Interviewer: The target is an acyl-CoA thioesterase from an unclassified Acinetobacter.

Target sequence: MTTLTQDLIQLLSVVPKDQGYFLAQSKPLFGDHIFGGQLLAQSIISASYTCTLPLHSLHANFISAGHANQPVLFKVENLRDSHSFSTRQVTAIQHGKPIYMVMLSYMNNEMGME

Starting minibinder: DAEKRARLILRVLKRNMKTVKNNEEDFEAMLELLDFFKKAMAEIKQNPDRSKEEEELIREVEEIDRKIEEMKKQ

The predicted pose of the binder on its target:
Amino acid sequence: MTTLTQDLIQLLSVVPKDQGYFLAQSKPLFGDHIFGGQLLAQSIISASYTCTLPLHSLHANFISAGHANQPVLFKVENLRDSHSFSTRQVTAIQHGKPIYMVMLSYMNNEMGME
Amino acid sequence: DAEKRARLILRVLKRNMKTVKNNEEDFEAMLELLDFFKKAMAEIKQNPDRSKEEEELIREVEEIDRKIEEMKKQ
Repeated sequence: MTTLTQDLIQLLSVVPKDQGYFLAQSKPLFGDHIFGGQLLAQSIISASYTCTLPLHSLHANFISAGHANQPVLFKVENLRDSHSFSTRQVTAIQHGKPIYMVMLSYMNNEMGME
Repeated sequence: DAEKRARLILRVLKRNMKTVKNNEEDFEAMLELLDFFKKAMAEIKQNPDRSKEEEELIREVEEIDRKIEEMKKQ
């Protein structure tokens, strides 16, 4: 029913909620479980609402399989903000339980870095 | 806007694929995401009315894919 391009656009979409939470839809694109690329993309996009520095590195932990065709809640925690560095921890939640977590490290590289 | 979000994700893939290659779960997630971008770009390439912005995204995805394919040969 939807095109691959429409599915990509939806995958890249989150809805901001109050206090660092973001809601994302999920589709069973690859079966009954959410693929990890979705969780990574939606985490990065959720955190981008809270930080304008460029992303430098990331490390993720897959906690349990997520259910496709169910919404995913992303909690963004601000662990650090400075002029040159920021850190976010993003937790993906379904049915009140964490299923995925990623630590996002940001570094300002505009001060003479190309 | 969807284009800005797409470009953000592609920049992350371009910058981080080499640094995560030794973390299997992170690397697999990035490969899955790249594969999804590739499929969507192939669909857009079939549209002769695609915008300049869409053409730029296609070229960026193809560049990232080539770099990763060379990395896999290591």

Designer: All structures and outcomes here are computed predictions, plausible but unverified by measurement.

Interviewer: What does V12S/D26E do to the binder?

Designer: V12, in helix 1, rests on target I44 and L55; D26, in helix 2, hydrogen-bonds to target A60's backbone. This is a better predicted binder and becomes the current lead. E26 keeps that bond, while S12 only grazes the target. Binder R15 and N16 now reach target strand residues, which may explain the gain.

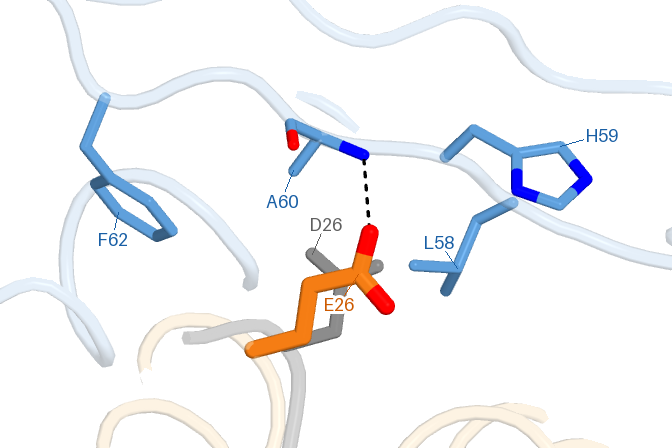
D26E beside target L58, H59, A60 and F62, with the old side chain gray, the new orange and the target blue. Only one of the repeated predictions is pictured each time, with dashes for its possible hydrogen bonds; the text follows the consensus of the predictions, so the two can differ.

Interviewer: And E26D/E43S, made from that lead?

Designer: E26 bonds to target A60; E43, in helix 2, hydrogen-bonds to target T3, T5 and the backbone of L4 and T5. The candidate is far inferior by the score. D26 retains its bond, but S43 hardly reaches T5. The likely cost is losing a carboxylate suited to capping the target's first helix.

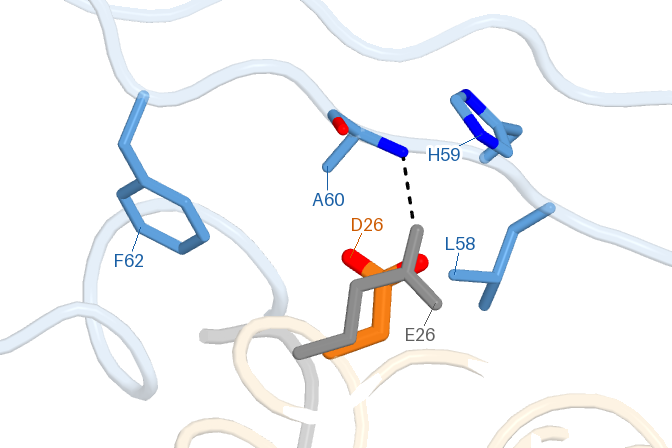
E26D near target L58, H59, A60 and F62.

Interviewer: What about E32I/I44Y, both in helix 2?

Designer: E32 lies against target F35 and bonds to the G36 and G37 backbone; binder I44 touches target T5. The result is a much poorer predicted binder. I32 meets target F30 and F35 but cannot hydrogen-bond, and Y44 only brushes T5. Stranded backbone amides probably contribute.

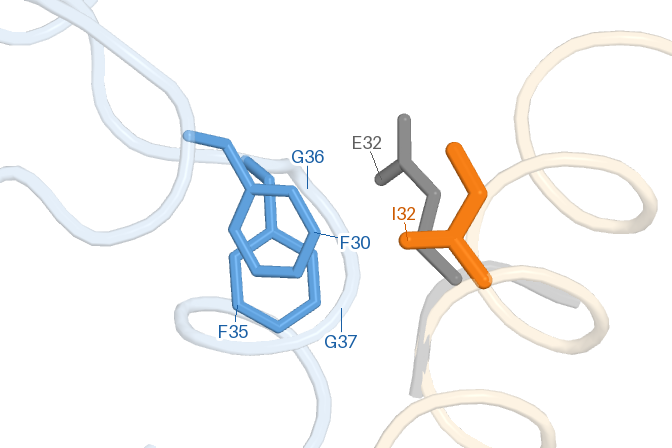
E32I with target F30, F35, G36 and G37.

Interviewer: How does E25P/A29Y/F37L/A40V fare?

Designer: Along helix 2, E25 touches target F62, A29 meets G36 and F62, F37 covers L8 and L12, and A40 contacts T5 and L8. By the score, it is far inferior. The binder shifts, Y29 lies along target L58 to A60, and P25 and L37 lose steady contact. Tyrosine may be too bulky here.

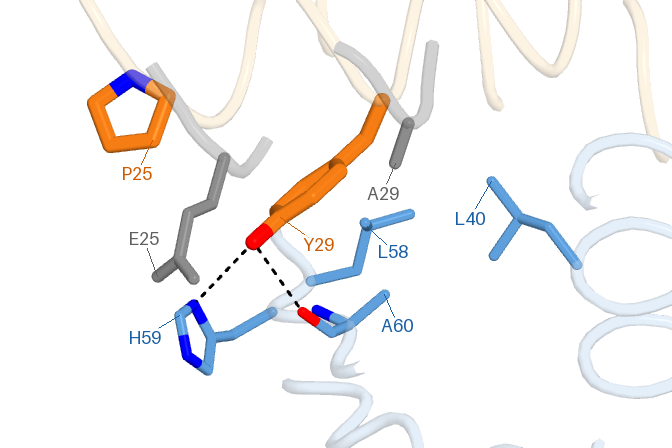
A29Y and E25P near target L40, L58, H59 and A60, with the old binder laid onto the new pose.

Interviewer: What happens with R5N/S12T in helix 1?

Designer: R5 rests on target L12 and I45 and bonds to S13 and L12's backbone; S12 skims target I44 and L55. The score is about level, so the lead stands. N5 keeps the backbone bond and T12 fits against I44 and L55, but binder R15 and N16 lose bonds. These effects may cancel.

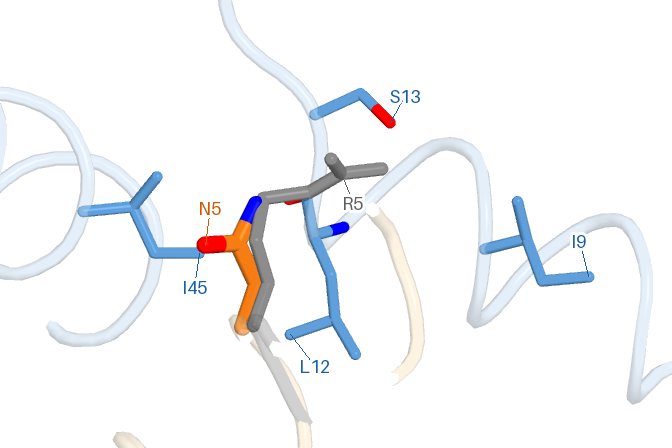
R5N among target I9, L12, S13 and I45.

Interviewer: And A2I/N16L, on the same helix?

Designer: A2 touches target I9; N16 contacts target S57 and bonds to L58's backbone. Predicted binding is essentially unchanged, and neither is kept. I2 adds target L12, and L16 lies across L55, S57 and L58, perhaps repaying the lost bond with hydrophobic contact.

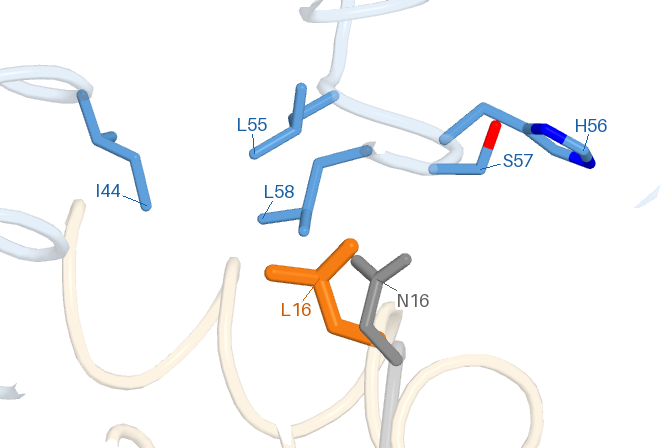
N16L beside target I44 and L55 to L58.

Interviewer: What does F36L/A40G do in helix 2?

Designer: F36 sits among target D7, L8, L11, L29 and F35; A40 touches target L8 and bonds through its backbone to T5. It scores much like the lead, which stays. L36 settles against target L29, F30 and F35, and G40 keeps the bond. This greasy patch apparently needs no aromatic ring.

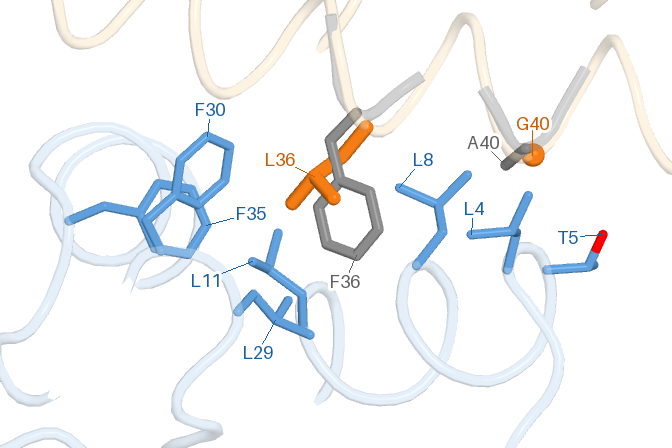
F36L and A40G with target L4, T5, L8, L11, L29, F30 and F35.

Interviewer: How about I9V/E24K/E26I/F36V?

Designer: Binder I9 covers target A41, I44 and I45, E24 has no lasting contact, E26 bonds to target A60, and F36 fills that patch. The candidate roughly ties and is set aside. V9 loses target I44 and I26 loses the bond, while V36 adds target F30. Position 26's bond seems dispensable in this combination.

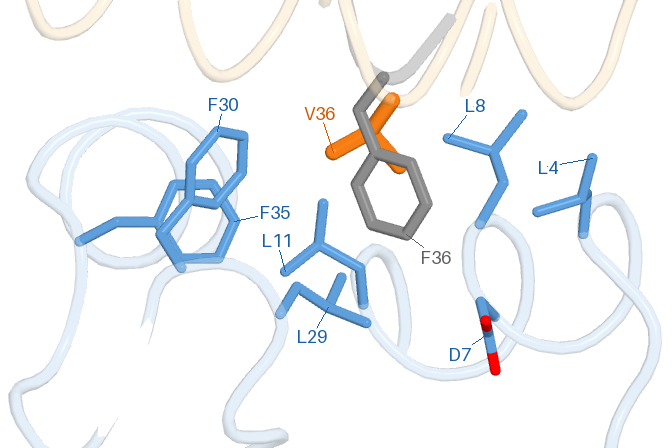
F36V among target L4, D7, L8, L11, L29, F30 and F35.

Interviewer: And L13I/E26Y/L33A/F36L?

Designer: L13 grazes target L40, and L33, midway along helix 2, rests on target G37 and A41; E26 and F36 sit as before. This is a poorer predicted binder. Y26 spreads over target L40, L58, A60 and F62, but I13 loses contact, A33 keeps only G37, and L36 only L8 and L29. Shrinking neighbouring hydrophobic residues probably loosens the fit.

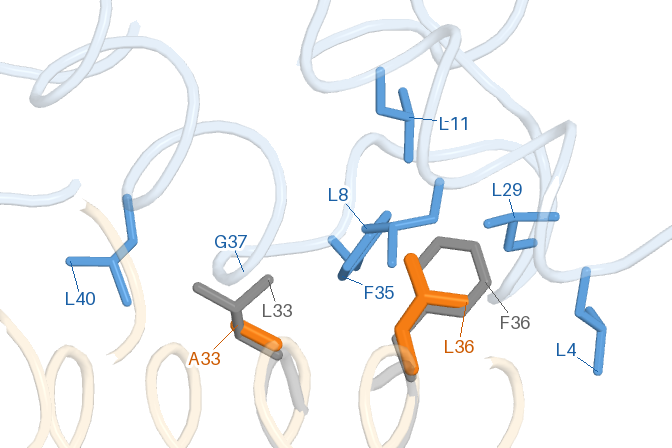
F36L and L33A near target L4, L8, L11, L29, F35, G37 and L40.

Interviewer: What comes of A6L/A29Q/L33A/F36I?

Designer: A6 brushes target L12, A29 meets target G36 and F62, L33 covers G37 and A41, and F36 occupies its patch. The candidate is greatly inferior by the score. L6 gains contact with target L12 and Q29 bonds to target Y100, but A33 again loses A41 and I36 leaves L8 and L11. Thinner central packing may outweigh those additions.

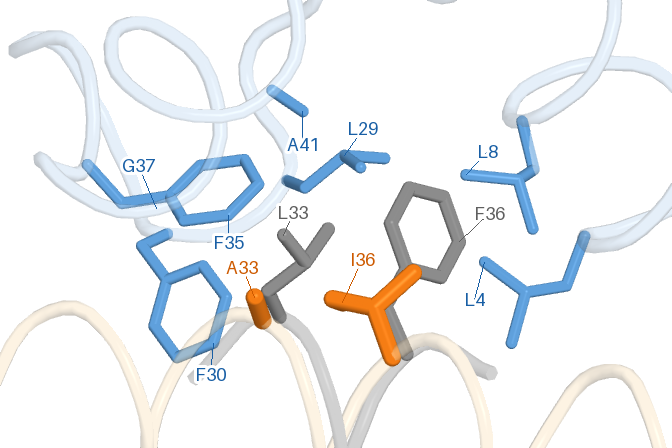
F36I and L33A with target L4, L8, L29, F30, F35, G37 and A41.

Interviewer: What about A2W/I9F/F37K/A40V?

Designer: These binder positions face the target's helices: A2 touches I9, binder I9 covers A41, I44 and I45, and F37 and A40 share L8. It is a far poorer predicted binder. No reliable placement emerges, so contacts cannot explain it. Crowding by the rings or burying lysine's charge could be responsible.

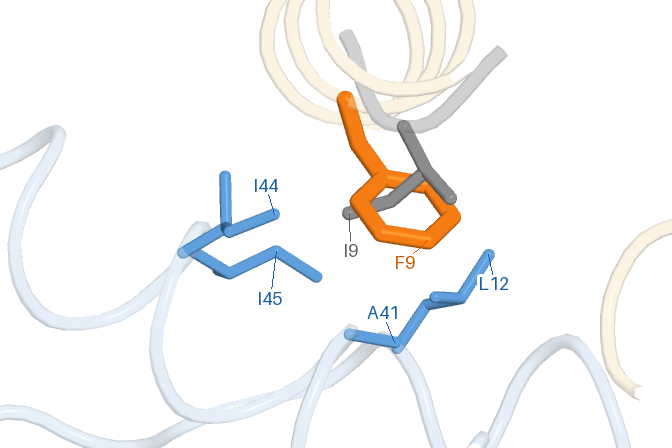
I9F beside target L12, A41, I44 and I45.

Interviewer: And A2Y/N16K/E26Y/F36R?

Designer: The originals contact target I9, L58, A60 and the patch around L11, respectively. By the score, this is much inferior. Its position on the target is uncertain, though charged arginine in a hydrophobic patch is a plausible culprit.

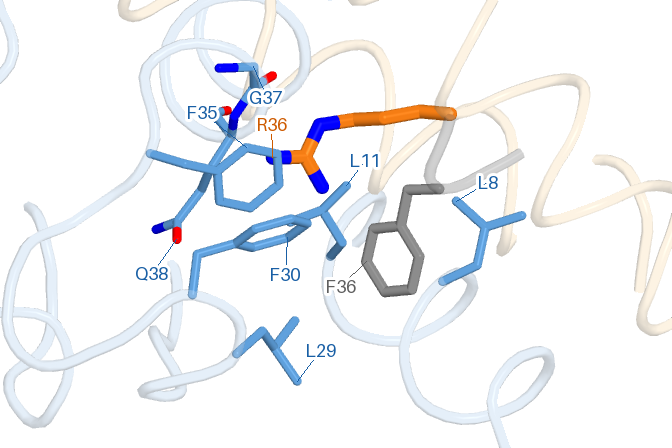
F36R laid onto the earlier pose, with target L8, L11, L29, F30, F35, G37 and Q38.

Interviewer: How does A29R/L33V/K39I/E43L fare?

Designer: A29 and L33 face target G36 and G37, K39 skims target L4, and E43 caps the target's first helix. The outcome is a far poorer predicted binder. There is no dependable pose to inspect, but leucine cannot supply E43's hydrogen bonds, which probably matters.

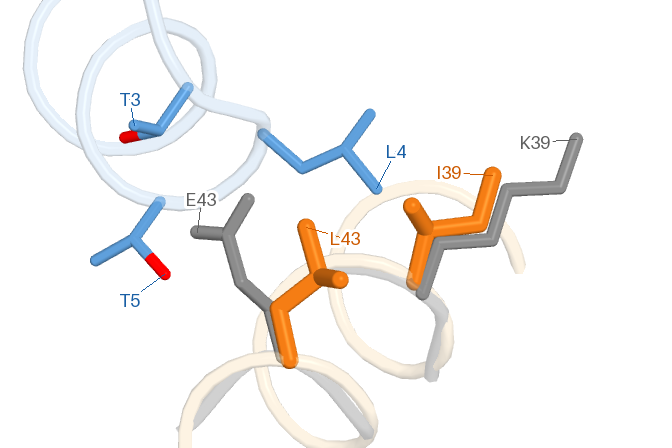
E43L and K39I laid onto the earlier pose, near target T3, L4 and T5.

Interviewer: What does L8R/A40H do?

Designer: Binder L8 touches target I44, and A40 sits against target T5 and L8. The candidate is inferior by the score. R8 adds target S48 and H40 bonds to T5, but binder E43 loses its hold on target L4. Histidine may crowd the neighbouring cap.

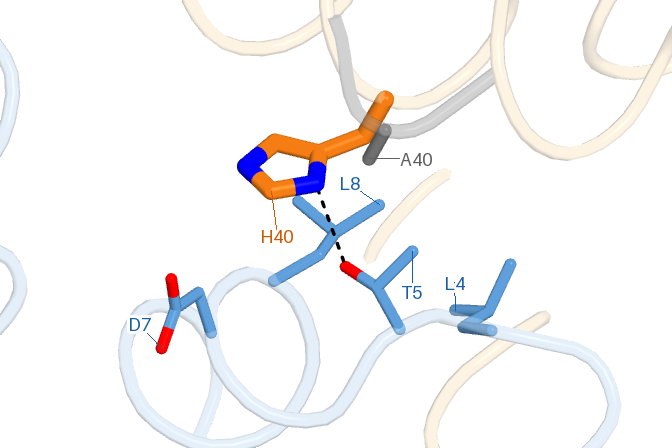
A40H with target L4, T5, D7 and L8.

Interviewer: And F37L/I44M?

Designer: F37 spans target L8 and L12; binder I44 leans on target T5. This pair makes a poorer predicted binder. L37 reaches only L8, and M44 scarcely meets T5. Phenylalanine's ring probably bridges the two leucines better.

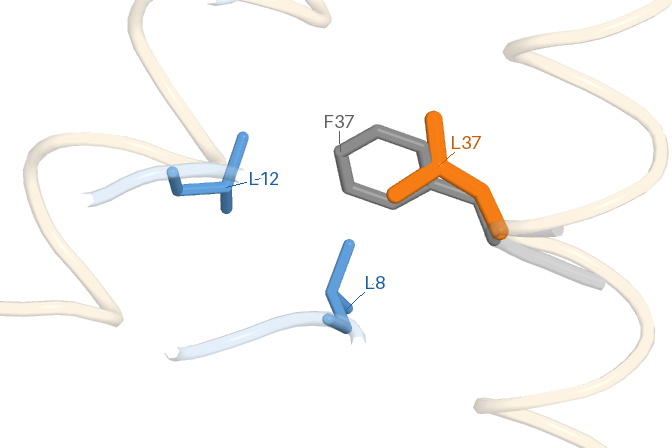
F37L against target L8 and L12.

Interviewer: What about E32Q/E43F?

Designer: E32 bonds to the backbone of target G36 and G37, and E43 to that of L4 and T5. The score marks it as far inferior. Q32 keeps only the G36 bond, and F43 touches only target M1. Both sites likely prefer a carboxylate facing their backbone amides, though the losses cannot be separated.

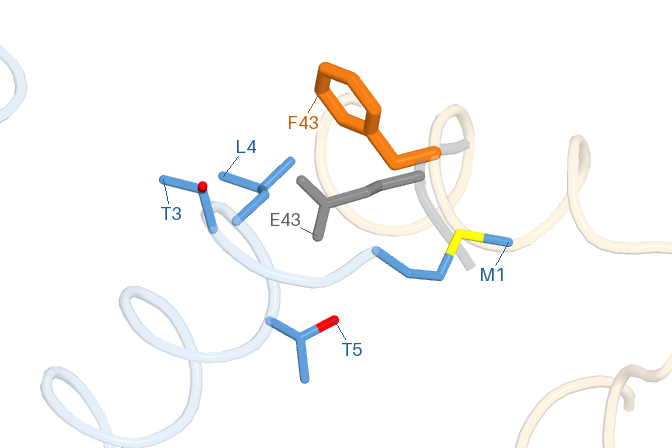
E43F near target M1, T3, L4 and T5.

Interviewer: How does A2I/N16L/E25R/F36V fare?

Designer: A2 touches target I9, N16 bonds to target L58, E25 meets target F62, and F36 occupies the hydrophobic patch. It is a better predicted binder and becomes the current lead. I2 adds target L12, L16 adds L55, V36 adds F30, and R25 stays on F62. The other substitutions appeared in ties, so arginine against that aromatic ring may help, but nothing isolates it.

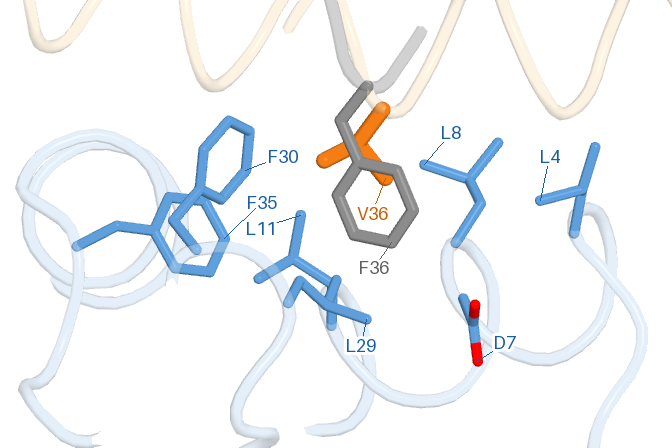
F36V with target L4, D7, L8, L11, L29, F30 and F35.

Interviewer: And R25Q/A29R, made from this lead?

Designer: R25 rests on target F62, and A29 on target G36. The candidate is inferior by the score. R29 reaches F62, but Q25 loses steady contact and binder L33 comes off target G37 and L40. A long side chain at 29 may wedge the helix away.

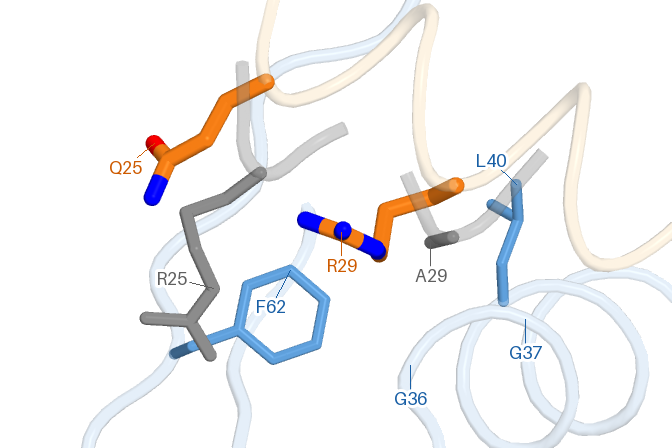
A29R and R25Q near target G36, G37, L40 and F62.

Interviewer: Which design is best overall?

Designer: The one carrying A2I/V12S/N16L/E25R/D26E/F36V, a better predicted binder than the start, with a confidently modelled interface.

Final sequence: DIEKRARLILRSLKRLMKTVKNNEREFEAMLELLDVFKKAMAEIKQNPDRSKEEEELIREVEEIDRKIEEMKKQ

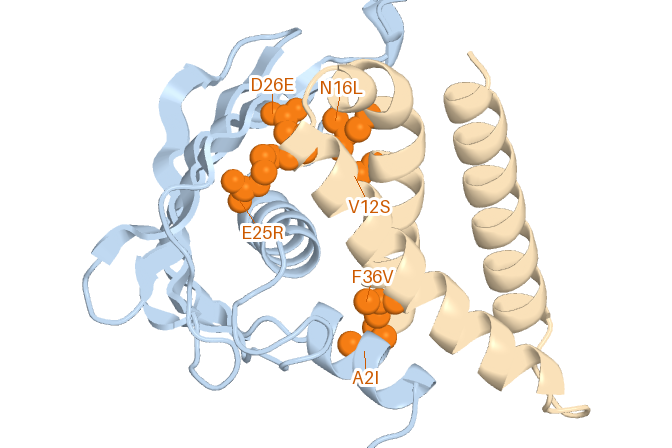
The final complex, with the target pale blue, the binder pale orange and side chains differing from the start as orange spheres.

Interviewer: What does this target want from a binder?

Designer: The predictions favor glutamates at binder positions 32 and 43, bonding to the target backbone at G36 and G37 and at L4 and T5. Between them, they favor hydrophobic packing: L33 on target G37 and A41, F37 across target L8 and L12, and a nonpolar residue at 36, where valine suffices. On helix 1, I9 covers target A41, I44 and I45, and L16 suits the strand around L58, while R25 and E26 meet target F62 and A60.

Because the substitutions come in groups, these preferences are inferences. The predictions argue against enlarging A29 or A40, shrinking L33 or F37, putting charge at 36 or 37, and replacing either E32 or E43.